# Editing an antibody Fv against ribosomal protein bS20

The target is small ribosomal subunit protein bS20 from unclassified Elusimicrobiota.

Target sequence: MAKLKTGRHTGSLKQARKSKRQQKFNRNVKFNIRVAIKTLRKAVTDKNTEAIKKALSEAVSKIDKAAKHNIFHPNASNRKKSQMMRLASGASK

Starting Fv, numbered sequentially along each chain: VH: QVKLVESGGGVVQPGRSLRLSCEASGFSFYFKHMHWVRQAPGKGLEWVAVIKYGEGKKYYADSVKGRFTISRDNSKNTVFMQMDSLRAEDTAVYYCHRTLPYNVPEFDYWGQGTLVTVSS VL: DIQMTQSPSTLSASVGDRVTITCRASQSISNNLAWYQQKAGKAPKLLIYKASSLLSGVPSRFSGSGSETDFTLTISSLQPDDVATYYCQQYYSSRWTFGQGTKVEIK

This is the structural model for those sequences.
């Protein structure tokens, strides 16, 4: 009878392990976005045009990954990409 | 001040080619989407093509796909449209139009247009 | 492609009348709908985006409503300056489409 009780909890433990892996994946994706944004801000501060273009491309790619994996809603991803674009292009121009 | 100036229109026979140009100034051209929109005399607006910011993807209306090619030269702040195998139904004023990426139509600017007439 | 159907094609009204133009999309476009005004011999001018957001500098007699597939442009009190052709346009897709236009005239 101990196996039967253990069997009832086995599905709960498997679900908990999947949830932890997903949480770690999501945190890593969000972390990579923050790093990409920081790189872009530095490139803008340095006024390095080629670094800005490269850093923008990387930031957009990371944000798109978050949307692809349903970490961000598409509207939130679009707002964040719009913010990155404004930063890269030099304010409202 | 934002400025878009279209050029390259003219009168041509069916089957011939034209290349339209749109020279931009007063904004960060690299970071904008560029469109061509046309209007036949006395008719409505028809979207023709877009090239996304940077060296981005190109999209075409079905009516011109395979015949028209949009391109951009970011060093010259210029967008082009190569128009091959022209037909009478391509007769229109062609407008250059910019938009911001990622879904906010802000202060749109349209050029003055350039007339293309395709007739025998 | 997403088809945009405007109604009516031509509208005649008196100064001061309430004018309504409708636009129907062949599929849901959420609120990704713009309205343009075009006066004879001029390039189009954006009036409304996101179905209902009025662009700065556009007179408050213009308003937009609707979502998904059915949208309306309203002019609360028609003025002579409003004689123009009006177009709806979806930007839900990268492949834009316009309505066929509505010509507004004064009687």
């Amino acid at each position: 009878m101990a196996k039967l009780k253990t069997g009832r909890h086995t599905g709960s433990l498997k679900q908990a392990r999947k949830s932890k892996r997903q949480q770690k994946f999501n945190r890593n994706v969000k972390f990579n976005i923050r790093v990409a944004i920081k790189t872009l801000r530095k490139a803008v501060t340095d006024k390095n045009t080629e670094a800005i273009k490269k850093a923008l491309s990387e930031a957009v790619s990371k944000i798109d990954k978050a949307a692809k994996h349903n970490i961000f809603h598409p509207n939130a991803s679009n707002r964040k990409k719009s913010q990155m674009m404004r930063l890269a292009s030099g304010a409202s121009k | 001040q934002v400025k878009l100036v279209e050029s390259g229109g003219g009168v041509v026979q069916p089957g011939r080619s034209l290349r339209l140009s749109c020279e931009a100034s007063g904004f960060s051209f690299y970071f904008k989407h560029m469109h061509w929109v046309r209007q036949a005399p006395g008719k409505g607006l028809e979207w023709v093509a877009v090239i996304k910011y940077g060296e981005g993807k190109k999209y075409y209306a079905d009516s011109v796909k395979g015949r028209f090619t949009i391109s951009r030269d970011n060093s010259k702040n210029t967008v082009f449209m190569q128009m091959d195998s022209l037909r009478a139904e391509d007769t229109a004023v062609y407008y250059c139009h910019r938009t911001l990426p990622y879904n906010v139509p802000e202060f749109d600017y349209w050029g003055q247009g350039t007339l293309v007439t395709v007739s025998s | 492609d997403i088809q945009m159907t405007q109604s009516p094609s031509t509208l005649s009204a008196s100064v001061g009348d309430r004018v309504t133009i409708t636009c129907r999309a062949s599929q849901s476009i959420s609120n990704n709908l713009a309205w343009y005004q075009q006066k004879a011999g001029k390039a189009p001018k954006l009036l409304i985006y996101k179905a209902s957001s009025l662009l700065s500098g556009v007179p408050s007699r213009f308003s937009g409503s609707g979502s998904e597939t059915d949208f309306t442009l309203t002019i609360s009190s028609l003025q002579p300056d409003d004689v123009a052709t009006y177009y709806c346009q979806q930007y839900y897709s990268s492949r834009w489409t316009f309505g066929q236009g509505t010509k507004v005239e004064i009687k």

All structures and outcomes here are computed by a prediction model, and none comes from a binding measurement.

## Heavy-chain F31R and Y102I

The starting Fv serves as the template, the best design so far, against which each candidate is judged. Combining heavy-chain F31R in CDR-H1 with Y102I in CDR-H3 is predicted to be very harmful. In the template, F31 rests against target L56, M85, A88 and S89, while Y102 lies against target V60, K81 and S82. The candidate cannot be placed reliably on the target. A charge in a largely nonpolar patch could be responsible, as could the loss of either aromatic ring.

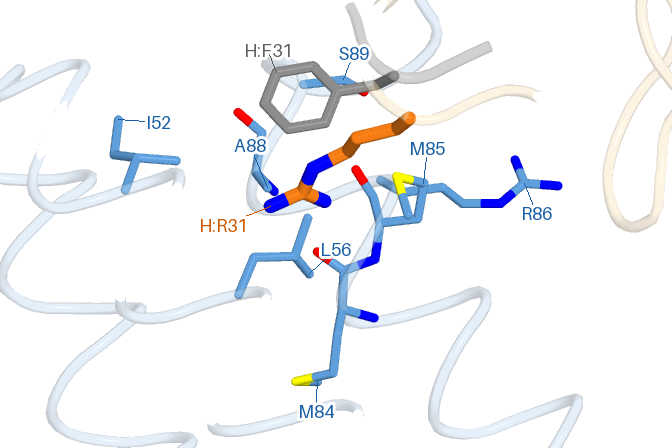
Heavy-chain F31R is overlaid on the template's pose near target L56, M85, A88 and S89, with the old side chain gray, the new one orange and target residues blue. The close-ups each come from a single predicted structure, whose polar contacts are dashed; some don't hold up in repeat predictions, and the text doesn't count them.

## Light-chain N31S

Light-chain N31S, in CDR-L1, is predicted to be harmless but brings no gain. Neither asparagine nor the smaller serine keeps a contact with the target, which probably explains why the exchange matters so little. The template is unchanged.

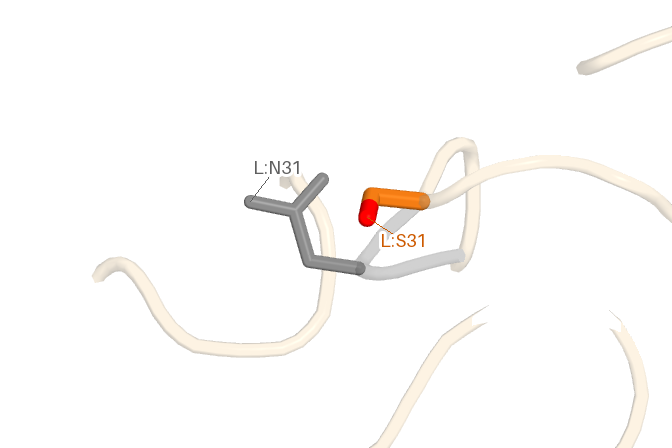
Light-chain N31S is shown with no target residue close enough to draw.

## Heavy-chain Y30N

With heavy-chain Y30N in CDR-H1, the modelled interface deteriorates sharply. Y30 lies against target K53, and the asparagine candidate has no dependable docking position. A tyrosine ring can cover the hydrocarbon stretch of a lysine side chain, and asparagine is probably too short and polar to do the same.

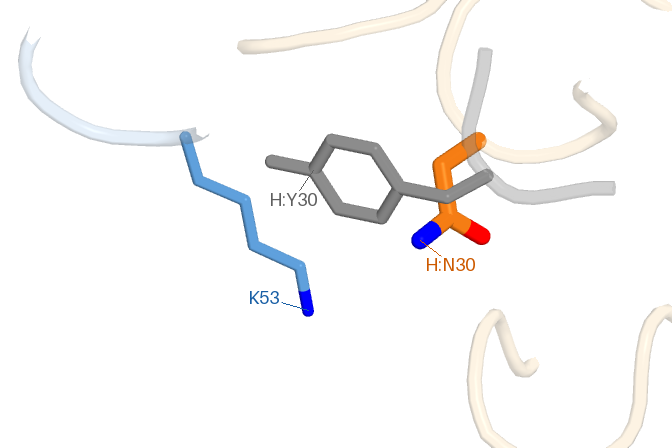
Heavy-chain Y30N is laid onto the template's pose beside target K53.

## Heavy-chain S28Y and P101I

Heavy-chain S28Y in CDR-H1 and P101I in CDR-H3 together give a far poorer predicted binder. S28 touches target S89 and hydrogen-bonds to its backbone, while P101 meets target M85. After the edits, the arrangement of the complex is uncertain. Tyrosine may crowd the end of the target helix, or removing proline may loosen CDR-H3; the two effects cannot be separated.

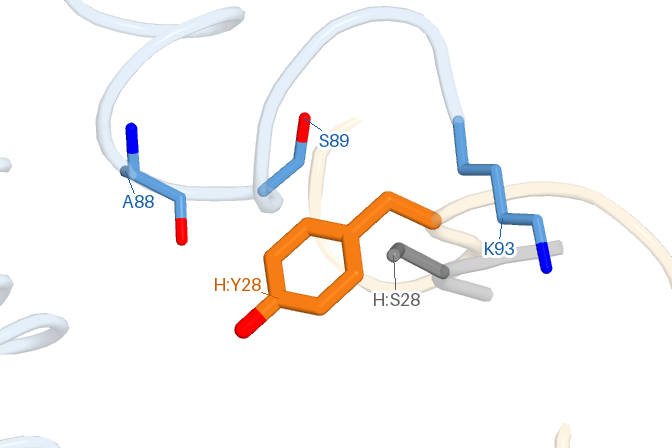
Heavy-chain S28Y is superimposed on the template's pose near target A88, S89 and K93.

## Heavy-chain S28A

The candidate carrying heavy-chain S28A outperforms the template in silico. Alanine stays against target S89 but gives up the hydrogen bond to its backbone. Nearby, heavy-chain F31 gains contact with target S92, and heavy-chain K32 loses a hydrogen bond to the backbone of target K93. The serine hydroxyl thus appears dispensable, and removing it may let CDR-H1 settle more favorably. S28A is carried forward.

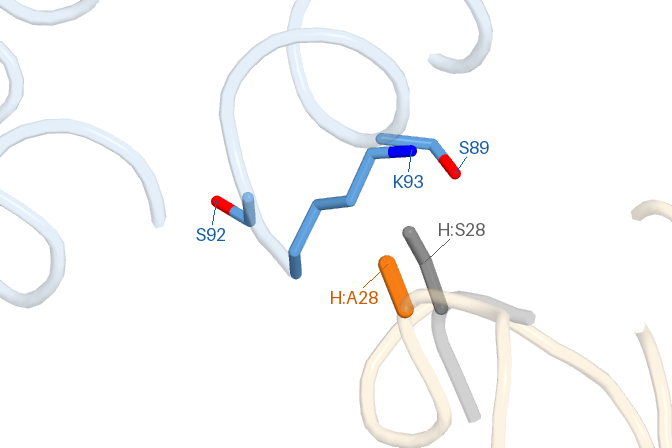
Heavy-chain S28A appears with target S89, S92 and K93.

## Heavy-chain Y53D

Heavy-chain Y53D, in CDR-H2, is predicted to be strongly harmful. The tyrosine leans on target M85, and with aspartate the model finds no convincing complex. Aromatic rings pair well with methionine's flexible, sulfur-containing side chain. A short carboxylate offers little such surface and is probably costly to remove from water here.

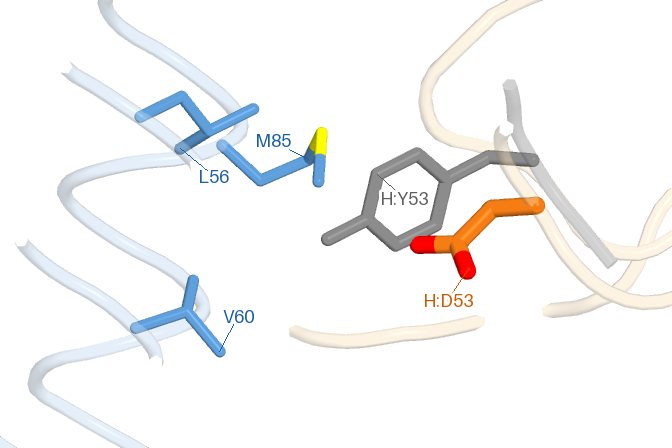
Heavy-chain Y53D is overlaid on the template's pose near target L56, V60 and M85.

## Heavy-chain L100S and Y102F

Making heavy-chain L100S and Y102F together in CDR-H3 leaves the prediction about level. L100 only grazes target R86, and serine has no lasting contact. Phenylalanine at 102 retains target V60, K81 and M85 but loses S82, while heavy-chain F31 loses a contact with target I52. The ring at 102 seems to matter more than its hydroxyl, although the edits could offset each other. Neither is kept.

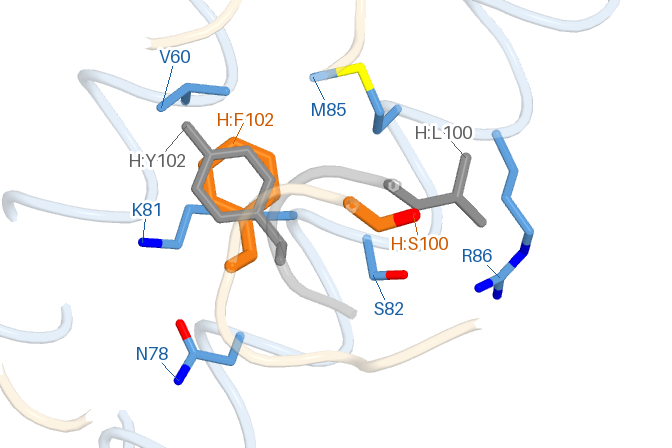
Heavy-chain Y102F and L100S are shown with target V60, N78, K81, S82, M85 and R86.

## Heavy-chain Y53R and P101V

The candidate with heavy-chain Y53R and P101V underperforms badly in silico. Both original residues press against target M85, and their replacements leave the Fv without a trustworthy placement. Arginine brings charge toward a nonpolar side chain, and valine lacks proline's backbone constraint. Either could disturb the fit around the methionine.

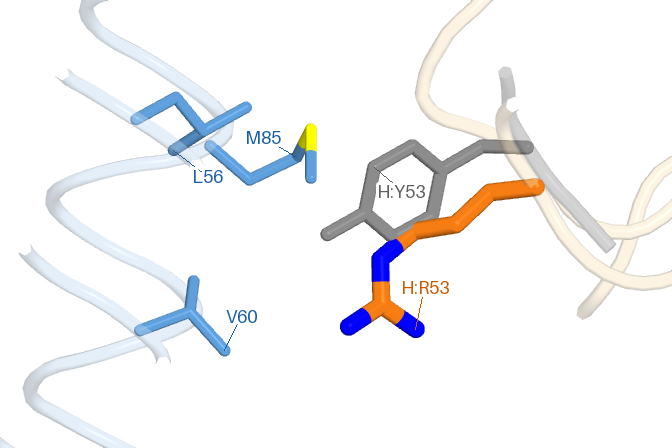
Heavy-chain Y53R is laid onto the template's pose beside target L56, V60 and M85.

## Heavy-chain V104P

With heavy-chain V104P in CDR-H3, the modelled interface improves. Neither valine nor proline holds a contact with the target, but the backbone of heavy-chain Y102 gains a hydrogen bond to target N78. The benefit is probably indirect: proline restricts the backbone and may hold the loop in a shape that presents its neighbors well. V104P joins the template.

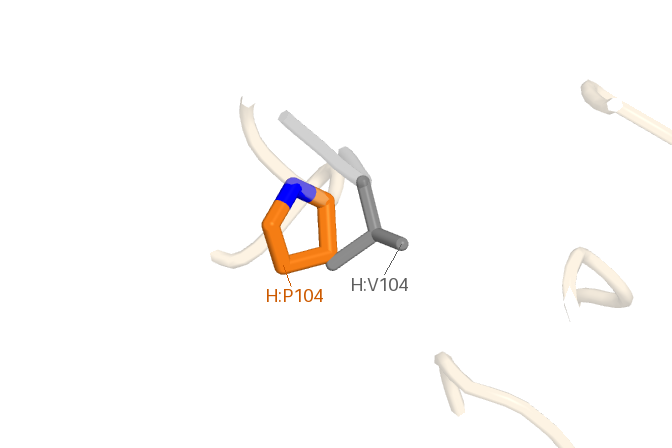
Heavy-chain V104P is shown with no target residue within drawing distance.

## Heavy-chain Y102R and N103D

Pairing heavy-chain Y102R with N103D in CDR-H3 yields a much poorer predicted binder. In the template, Y102 covers target K81, S82 and M85 alongside its backbone bond to N78, and N103 hydrogen-bonds to target S82. No reliable complex emerges for the candidate. Arginine may be repelled by target K81, and aspartate cannot donate a side-chain hydrogen bond as asparagine can, but neither edit is tested alone.

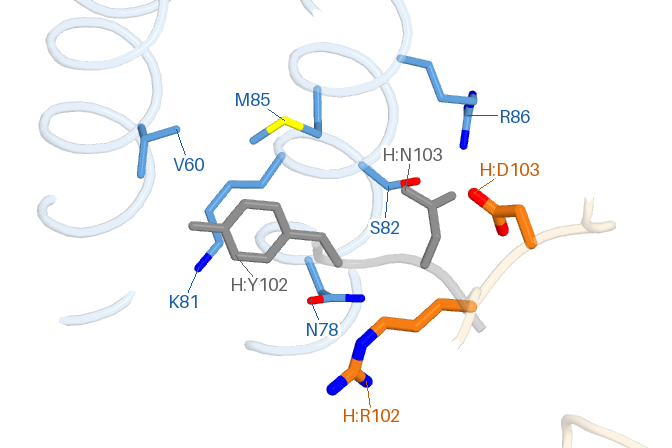
Heavy-chain Y102R and N103D are superimposed on the template's pose near target N78, K81, S82 and M85.

## Heavy-chain Y30D and Y53Q

Under heavy-chain Y30D and Y53Q, the modelled interface deteriorates severely. Y30 meets target K53, and Y53 now reaches target L56 as well as M85. Without them, the docking becomes uncertain. Aspartate might seem a natural partner for lysine, yet any attraction fails to rescue this pair. The result agrees with the earlier single edits, which suggest that both sites favor a broad ring over a smaller polar group.

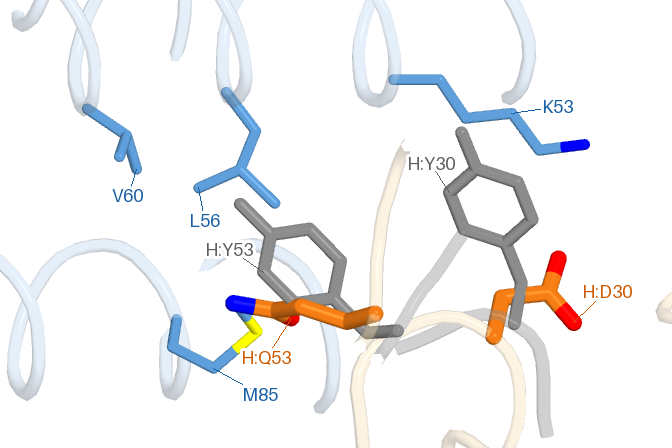
Heavy-chain Y53Q and Y30D are overlaid on the template's pose with target K53, L56, V60 and M85.

## Heavy-chain F31M and L100Y

Heavy-chain F31M combined with L100Y is predicted to be very harmful. F31 nestles among target L56, M85, A88, S89 and S92, whereas L100 has no persistent contact in this template. The model cannot position the edited Fv with confidence. Methionine is nonpolar but may not replace a flat, rigid ring; alternatively, tyrosine may be too bulky at 100.

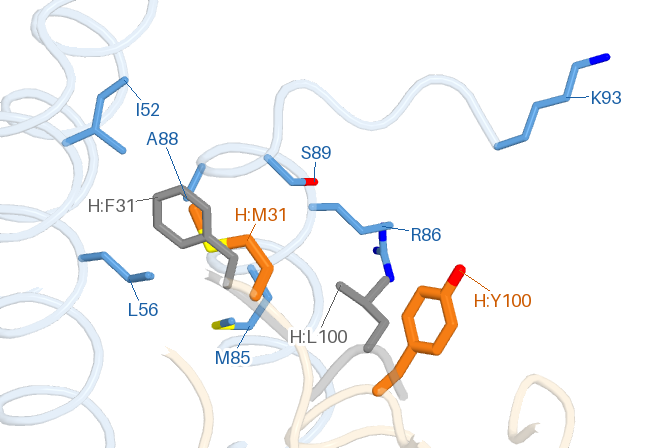
Heavy-chain F31M and L100Y appear with target I52, L56, M85, R86, A88, S89 and K93.

## Light-chain L55Q

Light-chain L55Q, in CDR-L2, performs about as well as the template in silico. Neither residue engages the target consistently, so trading a nonpolar side chain for a polar one appears to leave the interface alone. The edit is not retained.

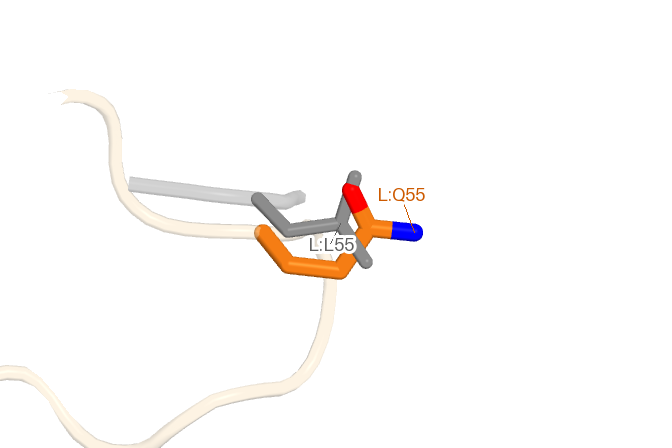
Light-chain L55Q is shown with no target residue near enough to include.

## Heavy-chain K32F and light-chain N31S

Heavy-chain K32F in CDR-H1, together with light-chain N31S, gives a better predicted binder. K32 hydrogen-bonds to target S89 in the template, while phenylalanine merely brushes target S89 and A91. Light-chain position 31 still has no stable contact. The gains appear in CDR-H3, where heavy-chain N103, E106 and F107 settle against target S82, K93 and R86, respectively.

N31S alone makes little difference in the starting design, which points to K32F, although that edit is not tested by itself. Removing a positive charge near a basic target surface may help, or the ring may support the neighboring loop. Both edits are carried forward.

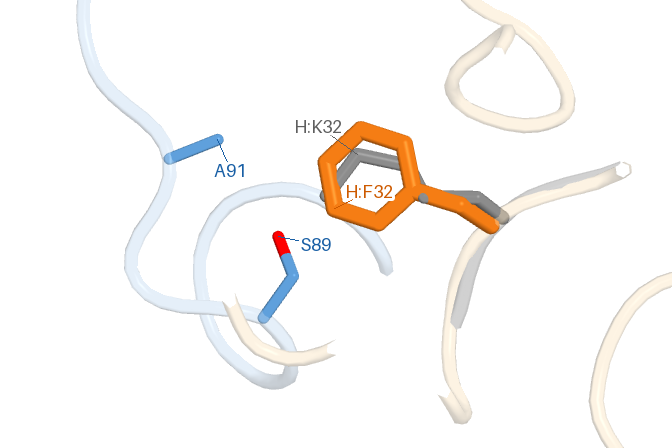
Heavy-chain K32F is shown beside target S89 and A91.

## Heavy-chain A28N

Heavy-chain A28N is predicted to be harmless, with no clear benefit. Asparagine rests against target S89 as alanine does, suggesting that the site has room for a modest polar side chain. The template keeps alanine.

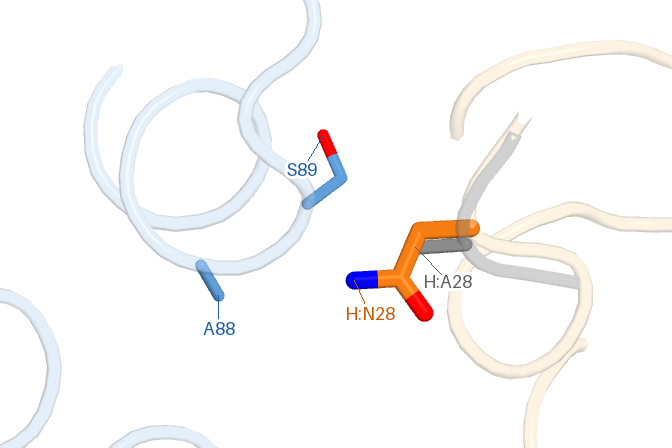
Heavy-chain A28N appears next to target A88 and S89.

## Heavy-chain A28N and light-chain S53N

When heavy-chain A28N is paired with light-chain S53N in CDR-L2, the modelled interface is about as good as the template's. Heavy-chain N28 again meets target S89, and light-chain position 53 forms no lasting contact with either side chain. Neither edit is adopted.

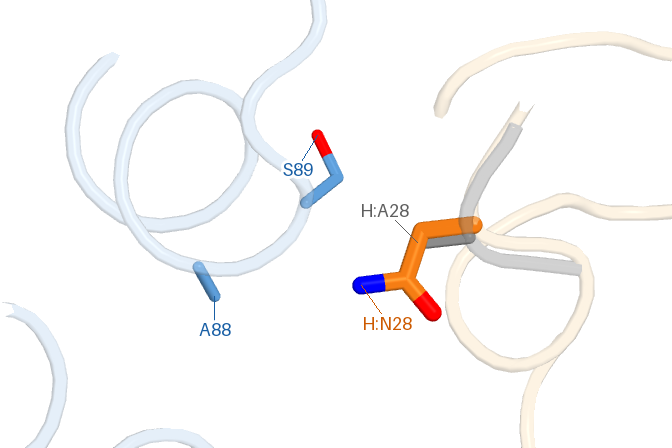
Heavy-chain A28N is drawn with target A88 and S89.

## Heavy-chain S28A, K32F and V104P with light-chain N31S

The best design overall carries these four edits. It is a far better predicted binder than the starting Fv, and its interface is modelled with confidence.

Final sequence: VH: QVKLVESGGGVVQPGRSLRLSCEASGFAFYFFHMHWVRQAPGKGLEWVAVIKYGEGKKYYADSVKGRFTISRDNSKNTVFMQMDSLRAEDTAVYYCHRTLPYNPPEFDYWGQGTLVTVSS VL: DIQMTQSPSTLSASVGDRVTITCRASQSISSNLAWYQQKAGKAPKLLIYKASSLLSGVPSRFSGSGSETDFTLTISSLQPDDVATYYCQQYYSSRWTFGQGTKVEIK

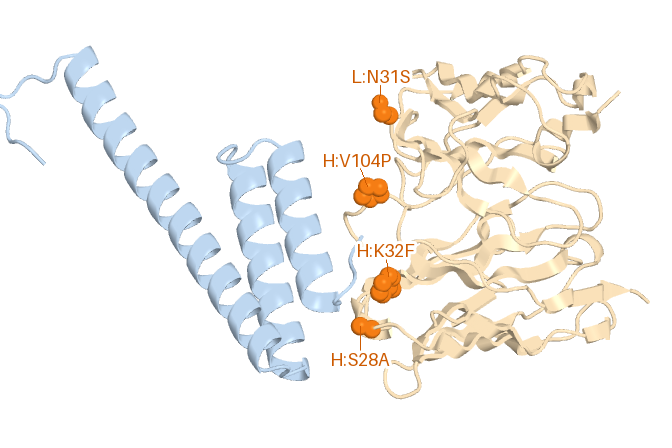
The whole final complex shows the target in pale blue and the Fv in pale orange, with side chains that differ from the start as orange spheres.

The predictions favor a heavy-chain interface built around target M85, which is surrounded by heavy-chain F31, Y53, L100, P101 and Y102. F31 also reaches target I52, K53, L56, A88 and S89, while heavy-chain Y30 lies along target K53. Single edits support keeping the tyrosines at heavy-chain 30 and 53. The case for phenylalanine at 31, proline at 101 and an aromatic ring at 102, where phenylalanine appears tolerable, rests on contacts and paired edits.

CDR-H3 extends this core. The backbone of heavy-chain Y102 hydrogen-bonds to target N78, and heavy-chain N103 to target S82 and R86, a role suited to a neutral polar side chain. Heavy-chain E106 and F107 meet the target's C-terminal end.

Around the core, the predictions favor a compact residue such as alanine or asparagine at heavy-chain 28, proline at 104 and probably phenylalanine at 32. The light-chain sites tested appear to matter little. The main thing to avoid is replacing the contacting aromatic rings with charged or smaller polar side chains, since every candidate that does so is a far poorer predicted binder.